The target is the plasmid stabilization system protein from Cyanophyceae.

Target sequence: MKLVADKSFKRAFQRLISKNPQLQSKVSEVLHLLEDNPFTPSLKSHKLTGRLEGYWSCSVSYDCRIIFTFRQDTDSGETLIVIVDIGKHDQVY

Starting nanobody, numbered sequentially along its chain: QWQLVESGGGLVQAGGSLRLSCTASGFTVSDYPVGWYRQTAGNEREWVAFIIDDGITGYADSVKGRFTISRDNAKNTVYLQMNSLKPEDTAVYYCATSRIRGGDLIFYWGQGTPVTVSS

Predicted complex (target, then binder):
């Protein structure tokens, strides 16, 4: 699959890493796992409900999540993983 | 109780085709992500493909363009159509699903169906 980061993720990521530089390598590892298989067990990927219906969550650390969704590119038929947010549990849910 | 049963494995020559089936009981396949995995002796299970509740699919690079995952909701069954098979595709194939239960992600695996691709 191909990862696409939207503008809101890029802003949230910069804020997170400015306050938590030690997470940069963990985030990079999680992004590689998502691109390979978003259902890799260590990611604990699951579908969200309520105001975030249509989105998925995966784990970066015990208190940090990435929010993403799937899109299908109509021209190529390729599945895109669109990364839309990152942050602490209470900040993304 | 949630169960998954794979079938359709066998022996096939390189360049051939097989269709694997994964029939679920205890849950509806269209409500959860369902994936195909494969395993060779001495190695960890390798992801092959997934289908999610809205029908979006994804494939590992090694099988993209050759394998197709699909779902028949009336039969509560997920399929893996495997075309242009190579000796490297020889493995035991498993289907799996997962859900959150009590705050934990729980995986449910079938027993596996063996596929052998001869050169």
């Amino acid at each position: 699959m191909k990862l696409v980061a939207d503008k809101s993720f890029k802003r949230a990521f910069q804020r997170l890493i400015s306050k938590n530089p030690q997470l940069q390598s963990k985030v990079s590892e999680v992004l590689h796992l998502l691109e390979d298989n978003p259902f890799t067990p260590s990611l604990k990927s699951h579908k969200l409900t309520g105001r975030l219906e249509g989105y998925w969550s995966c784990s970066v650390s015990y208190d940090c999540r990435i929010i993403f969704t799937f899109r299908q590119d109509t021209d190529s038929g390729e599945t895109l993983i669109v990364i839309v947010d990152i942050g602490k549990h209470d900040q993304v849910y | 109780q949630w169960q998954l049963v794979e079938s359709g494995g066998g022996l096939v020559q390189a360049g051939g085709s097989l269709r694997l089936s994964c029939t679920a009981s205890g849950f509806t396949v269209s409500d959860y992500p369902v994936g195909w995995y494969r395993q060779t002796a001495g190695n960890e299970r390798e992801w092959v493909a997934f289908i999610i509740d809205d029908g979006i699919t994804g494939y590992a690079d090694s099988v993209k363009g050759r394998f197709t995952i699909s779902r028949d909701n009336a039969k509560n069954t997920v399929y893996l159509q495997m075309n242009s098979l190579k000796p490297e595709d020889t493995a035991v194939y498993y289907c799996a699903t997962s859900r959150i239960r009590g705050g934990d992600l729980i995986f449910y695996w079938g027993q596996g169906t063996p596929v052998t691709v001869s050169s």

Nothing here has been measured in a laboratory: the structures and the effects on binding are all computed.

## Mutant 1: positions 50 and 56

F50→W/I56→Q severely underperforms the starting design in silico. Both positions lie in the binder's CDR2, where F50 nestles among target residues M1, P38, F39 and F70, and I56 rests against target F70 and T79. The mutant cannot be placed reliably on the target. The larger indole may crowd its site, or the amide may weaken a nonpolar contact, but the two effects cannot be separated.

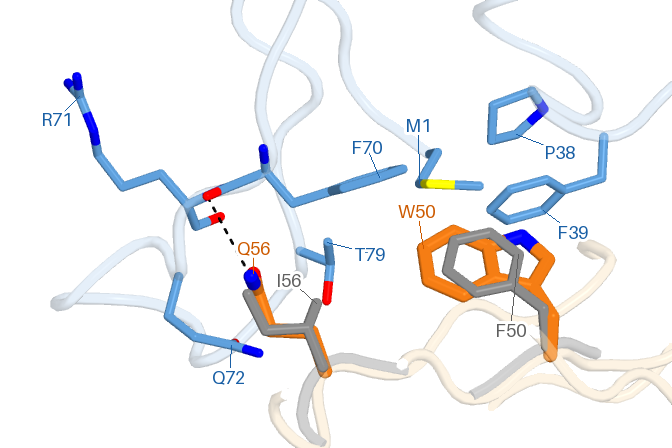
F50→W/I56→Q near target M1, P38, F39, F70 and T79, with old side chains in gray, new ones in orange and target residues in blue. Throughout, dashed lines are the polar contacts of just the one model drawn; the text counts only contacts that most of the models share.

## Mutant 2: positions 50 and 53

F50→V/D53→H is predicted to diminish binding sharply. In the starting design, D53 of CDR2 forms a salt bridge with target K47. Histidine removes the negative charge, while valine offers the target's hydrophobic patch much less surface than phenylalanine. Either loss could matter, and no dependable bound structure emerges to distinguish them.

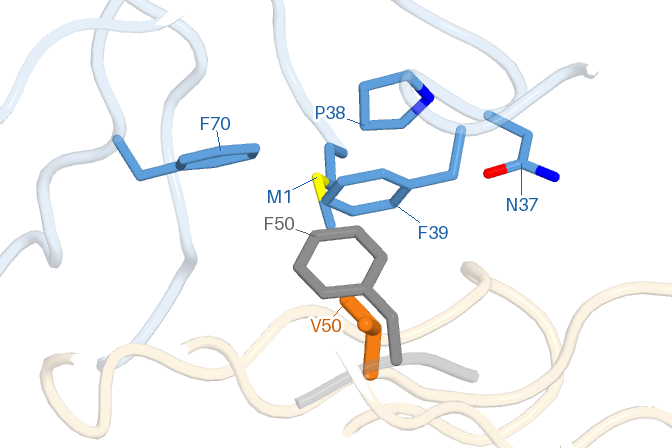
F50→V beside target M1, N37, P38, F39 and F70.

## Mutant 3: positions 56 and 105

I56→Q/L105→K is far inferior by the score. The binder's L105, in CDR3, lies against target K44, so a lysine there could bring like charges together. Glutamine again replaces a hydrocarbon next to target F70. Both explanations are tentative, since the mutant's placement is uncertain.

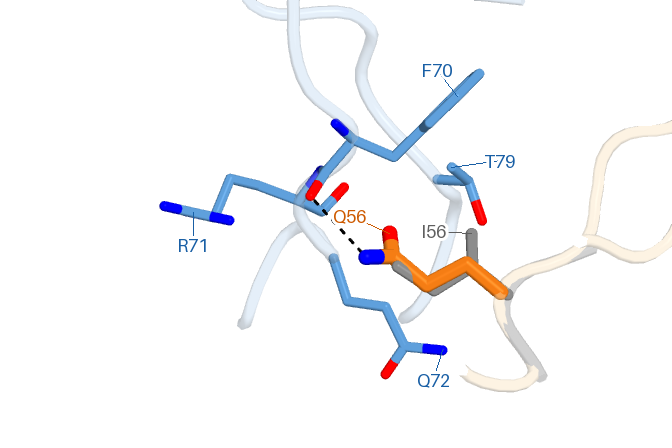
I56→Q with target F70, R71, Q72 and T79.

## Mutant 4: position 50

F50→M alone underperforms heavily in silico, leaving the starting design as the running best. Methionine is hydrophobic, yet it gives no trustworthy model of the complex. The patch around target F39 and F70 appears to need the flat, rigid shape of a phenyl ring as well as its nonpolar character.

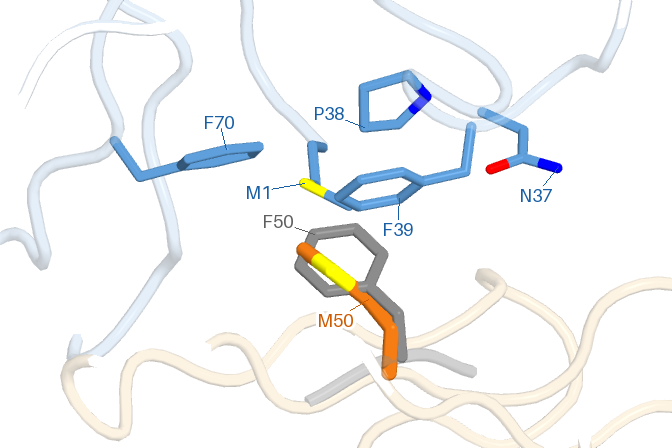
F50→M among target M1, N37, P38, F39 and F70.

## Mutant 5: positions 101 and 107

R101→I/F107→Q is predicted to boost binding greatly, and both CDR3 changes enter the running best. Position 101 makes no lasting contact with the target as either residue, while Q107 touches target P41 as F107 does. Removing a positive charge from a loop near target K44 may help, as may a smaller, polar neighbor for P41. The contacts do not explain the gain or assign it to either change.

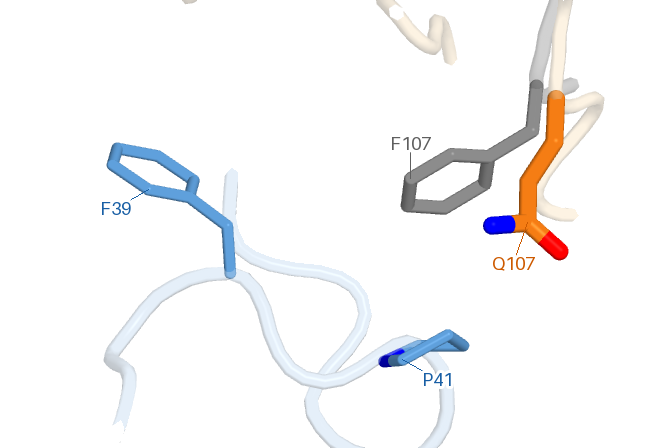
F107→Q next to target F39 and P41.

## Mutant 6: position 33

P33→M is level with the running best by the score and is not adopted. In CDR1, P33 meets the rings of target F39 and W56, whereas methionine meets only F39. The contact with W56 thus seems dispensable here, or methionine makes up for it in some other way.

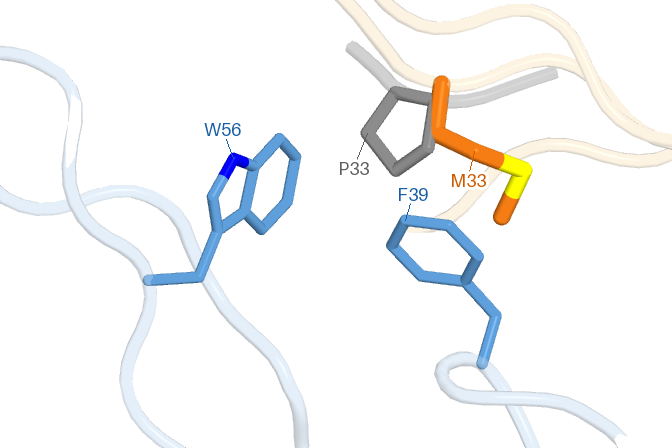
P33→M facing target F39 and W56.

## Mutant 7: position 56

With I56→N, the design underperforms in silico. Isoleucine sits firmly against target F70 and T79, but asparagine only grazes these residues and Q72. A short, polar amide probably covers the target's phenyl ring less well than a branched hydrocarbon does.

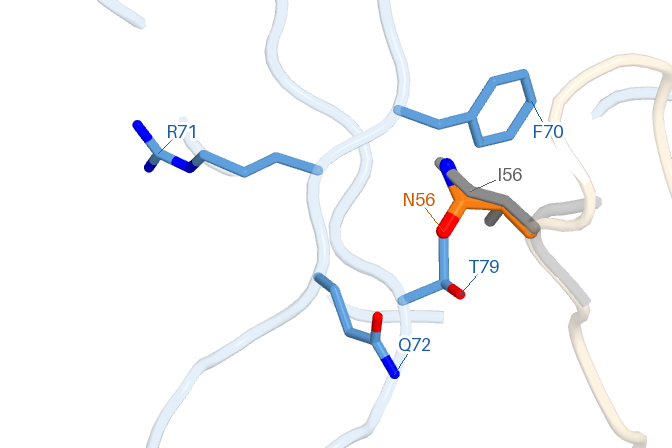
I56→N near target F70, R71, Q72 and T79.

## Mutant 8: position 105

L105→V is inferior by the score. In the running best, L105 reaches target P41 as well as K44. Valine keeps these partners, and binder Y37 gains a hydrogen bond to target N37, so the contacts reveal no obvious loss. The shorter side chain may simply fill the space less snugly.

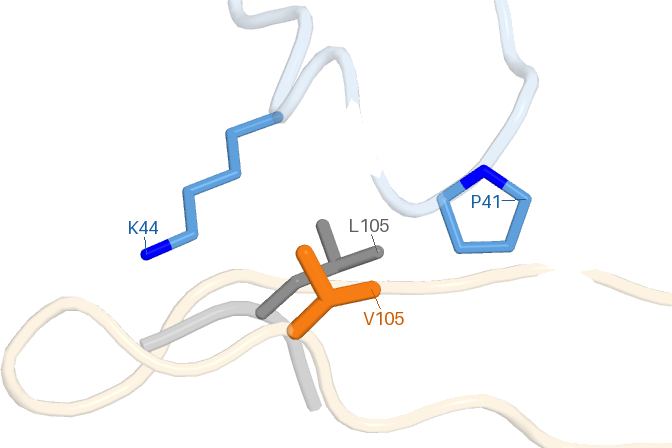
L105→V alongside target P41 and K44.

## Mutant 9: positions 100 and 103

A large drop in predicted binding follows I100→L/G103→F, both in CDR3. Leucine retains isoleucine's contacts with target K44 and H46, and the backbone at 103 still forms a hydrogen bond to K44. These unchanged partners leave the drop unexplained. Glycine permits backbone angles that other residues resist, so loop strain is possible, but the altered branching at 100 could also contribute.

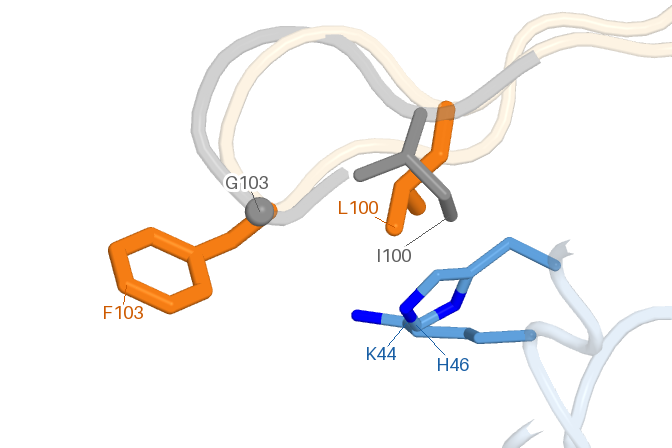
I100→L/G103→F with target K44 and H46.

## Mutant 10: position 100

I100→Y outperforms the running best in silico and is carried forward. Tyrosine engages the same target residues, K44 and H46. An aromatic ring can lie along a lysine's hydrocarbon stem or against a histidine ring, so the gain plausibly comes from fuller contact with existing partners.

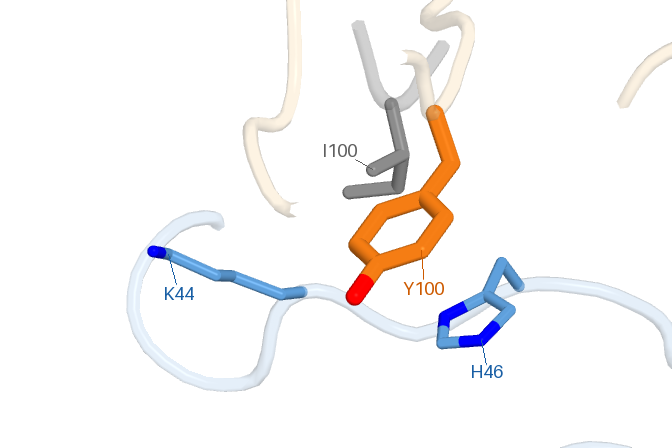
I100→Y against target K44 and H46.

## Mutant 11: positions 103 and 104

By the score, G103→Y/D104→Q is greatly inferior. The backbone hydrogen bond from G103 to target K44 disappears, as does D104's glancing contact with that lysine. Binder L105 also loses target P41, although framework residue W47 gains target D36. The pattern suggests a displaced CDR3, which either change might cause.

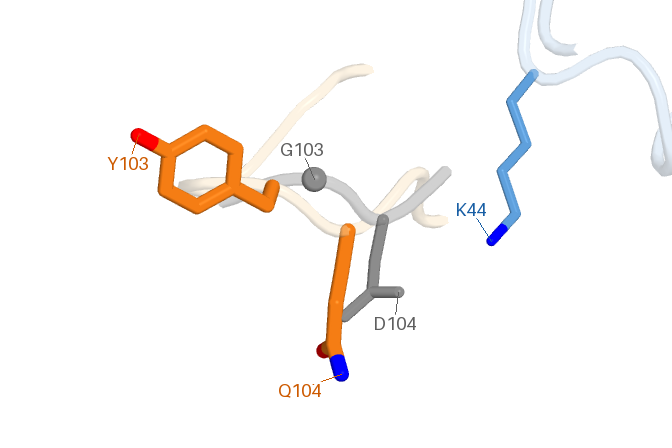
G103→Y/D104→Q near target K44.

## Mutant 12: positions 33 and 52

P33→V/I52→V is predicted to diminish binding. V33 still meets target F39 and W56, and V52 in CDR2 keeps isoleucine's contacts with target F39, W56 and F70. Losing a carbon at 52 may loosen the fit against this aromatic cluster, or losing proline may leave CDR1 more flexible. The contacts do not decide between them.

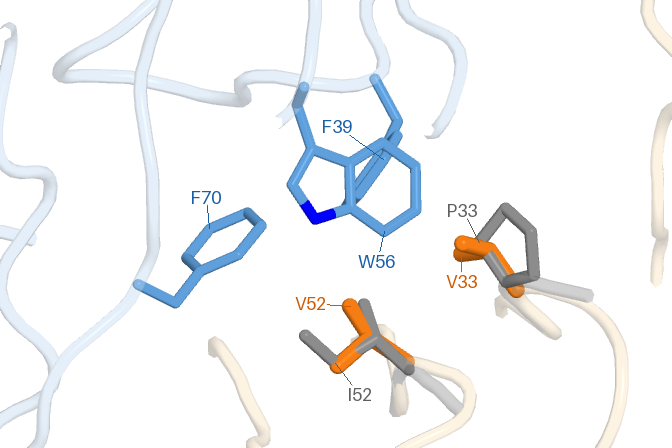
P33→V/I52→V beside target F39, W56 and F70.

## Mutant 13: position 107

Q107→F, which restores the starting residue, underperforms in silico. Either side chain touches target P41, but with phenylalanine present, binder L105 no longer does. Glutamine may therefore leave more room for its neighbor. This comparison supports a role for Q107 in the gain of mutant 5, without settling what I101 adds.

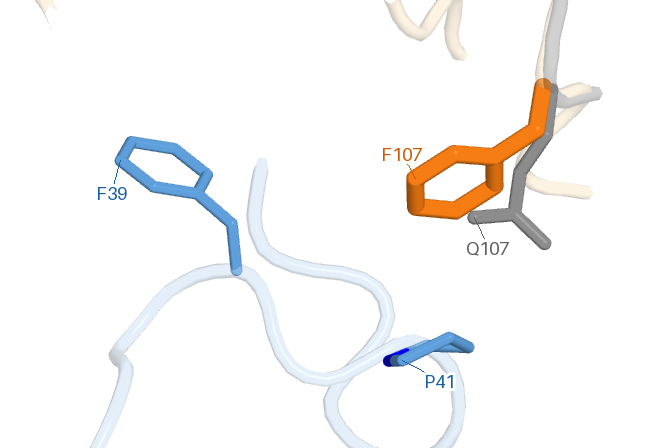
Q107→F with target F39 and P41.

## Mutant 14: position 56

I56→H leaves predicted binding about the same, and the running best keeps isoleucine. Histidine contacts target F70 and T79 and also reaches R71. Elsewhere, binder K64 gains a salt bridge to target E78, while binder W47 loses target M1. Set beside asparagine, histidine suggests that polarity is tolerable here if the side chain is large enough to stay in close contact.

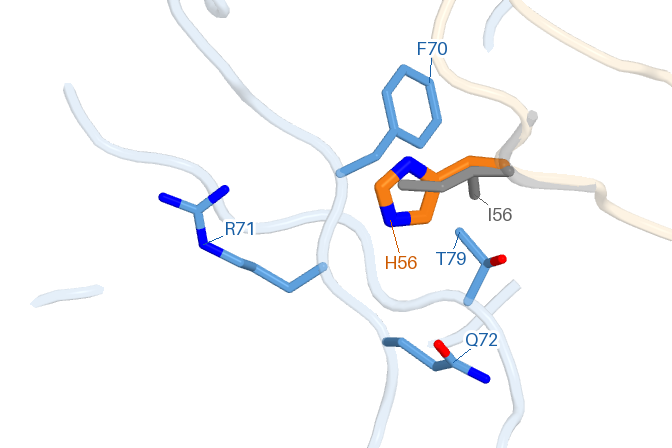
I56→H next to target F70, R71, Q72 and T79.

## Mutant 15: positions 52 and 57

The CDR2 pair I52→V/T57→Q is inferior by the score. Valine stays against target F39 and W56 but this time loses F70, while Q57 preserves the backbone hydrogen bond to target T79. Both mutants carrying V52 fall behind, which hints that isoleucine's extra reach matters, though neither tests it alone.

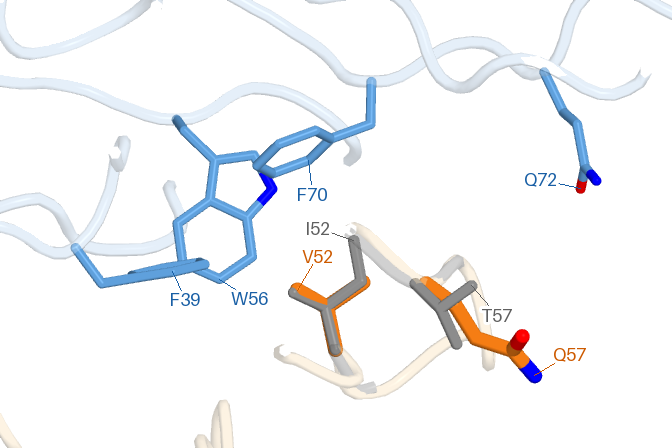
I52→V/T57→Q near target F39, W56, F70 and Q72.

## Mutant 16: position 100

Y100→E underperforms by a wide margin in silico. Glutamate keeps the contact with target H46 but loses K44, despite their opposite charges. At this position a broad nonpolar surface appears to count for more than a complementary charge, perhaps because a carboxylate is costly to strip of water.

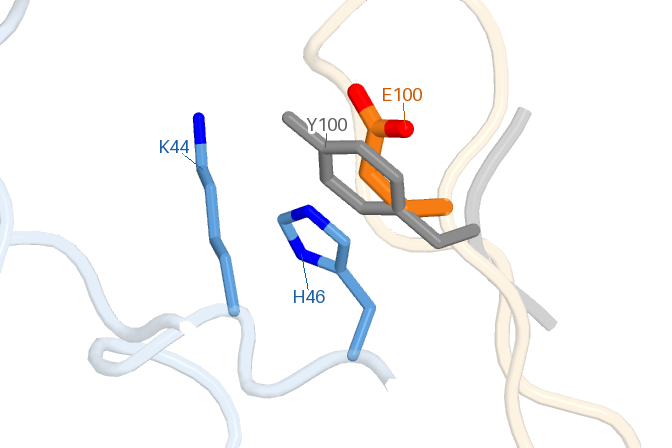
Y100→E beside target K44 and H46.

## Mutant 17: position 54

D54→T is superior by the score and joins the running best. Neither residue at this CDR2 position holds a persistent contact with the target, so the contacts offer no explanation. An indirect effect on loop shape or on the environment of neighboring D53 is possible.

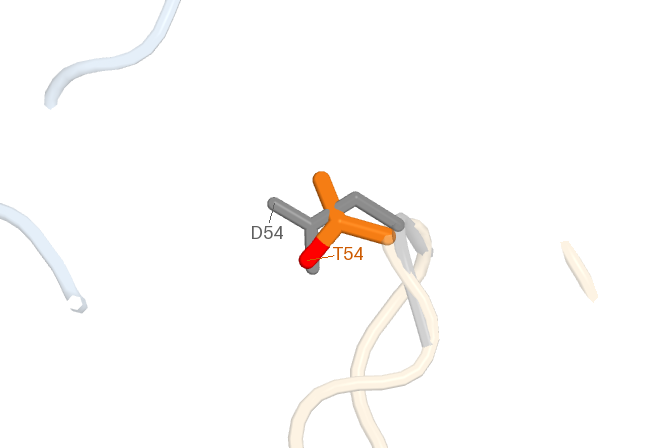
D54→T, with no target residue near enough to be drawn.

## Mutant 18: position 53

D53→W is predicted to diminish binding greatly. Tryptophan lies against target K47 and W56 but cannot form aspartate's salt bridge with K47. Binder P33 also loses target W56, and binder I56 loses a contact it has with target R71 in the running best. The added aromatic surface seems a poor exchange for the charge pair and the neighboring contacts.

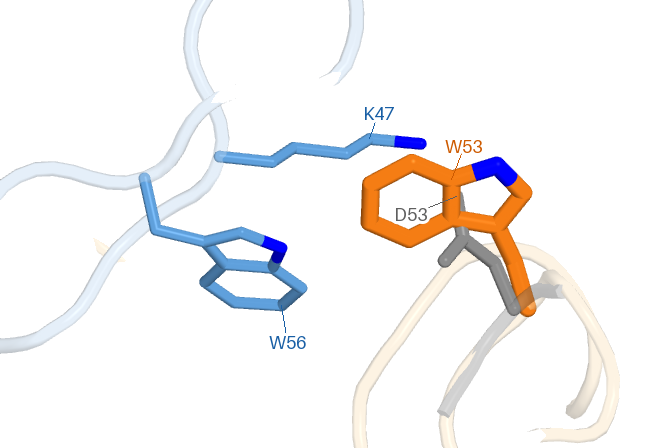
D53→W facing target K47 and W56.

## Mutant 19: position 100

Y100→G is far inferior by the score. Without a side chain, position 100 loses target K44 and H46. The hydrogen bond from binder G103 to K44 and the contact of binder L105 with target P41 also vanish, while binder W47 gains target D36. A bulky residue at 100 probably helps hold the rest of CDR3 in place.

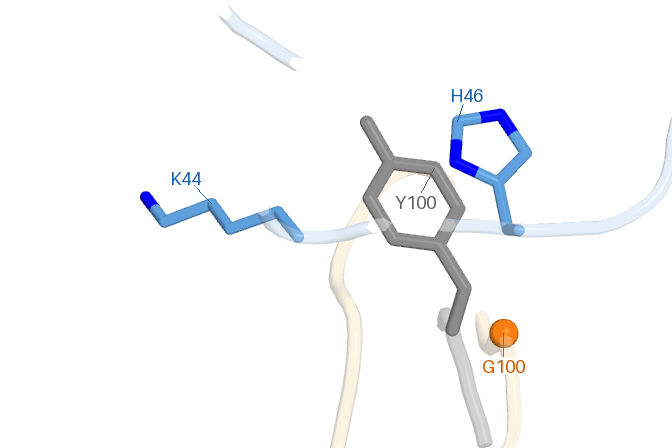
Y100→G with target K44 and H46.

## The final design

The overall best is mutant 17, which carries D54→T/I100→Y/R101→I/F107→Q. It far outperforms the starting design in silico, and its interface is predicted with confidence.

Final sequence: QWQLVESGGGLVQAGGSLRLSCTASGFTVSDYPVGWYRQTAGNEREWVAFIIDTGITGYADSVKGRFTISRDNAKNTVYLQMNSLKPEDTAVYYCATSRYIGGDLIQYWGQGTPVTVSS

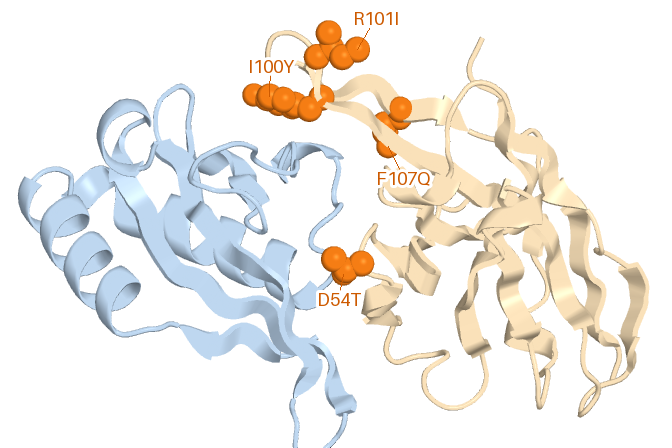
The whole final complex, with the target in pale blue, the binder in pale orange and the side chains that differ from the start as orange spheres.

## What the target wants

The predictions favor a closely fitted nonpolar surface over target F39, W56 and F70. On the binder, this means phenylalanine at 50, probably isoleucine at 52, and isoleucine or histidine at 56, with W47 covering target M1 and N37 nearby. Position 33 accepts proline or methionine. Beside this patch, the favored designs pair aspartate at 53 with target K47 and keep a backbone hydrogen bond from 57 to target T79.

Along target P41, K44 and H46, the predictions favor a CDR3 with tyrosine at 100, leucine at 105 and glutamine at 107. Glycine is the cautious choice at 103, whose backbone bonds to K44, although its replacements appear only alongside other changes. Away from direct contact, threonine is preferred to aspartate at 54, while the separate value of I101 is unknown.

The changes to avoid, by these predictions, are replacing the phenyl ring at 50, trading the salt bridge at 53 for bulk, placing asparagine at 56, putting glutamate or glycine at 100, shortening 105 and returning phenylalanine to 107.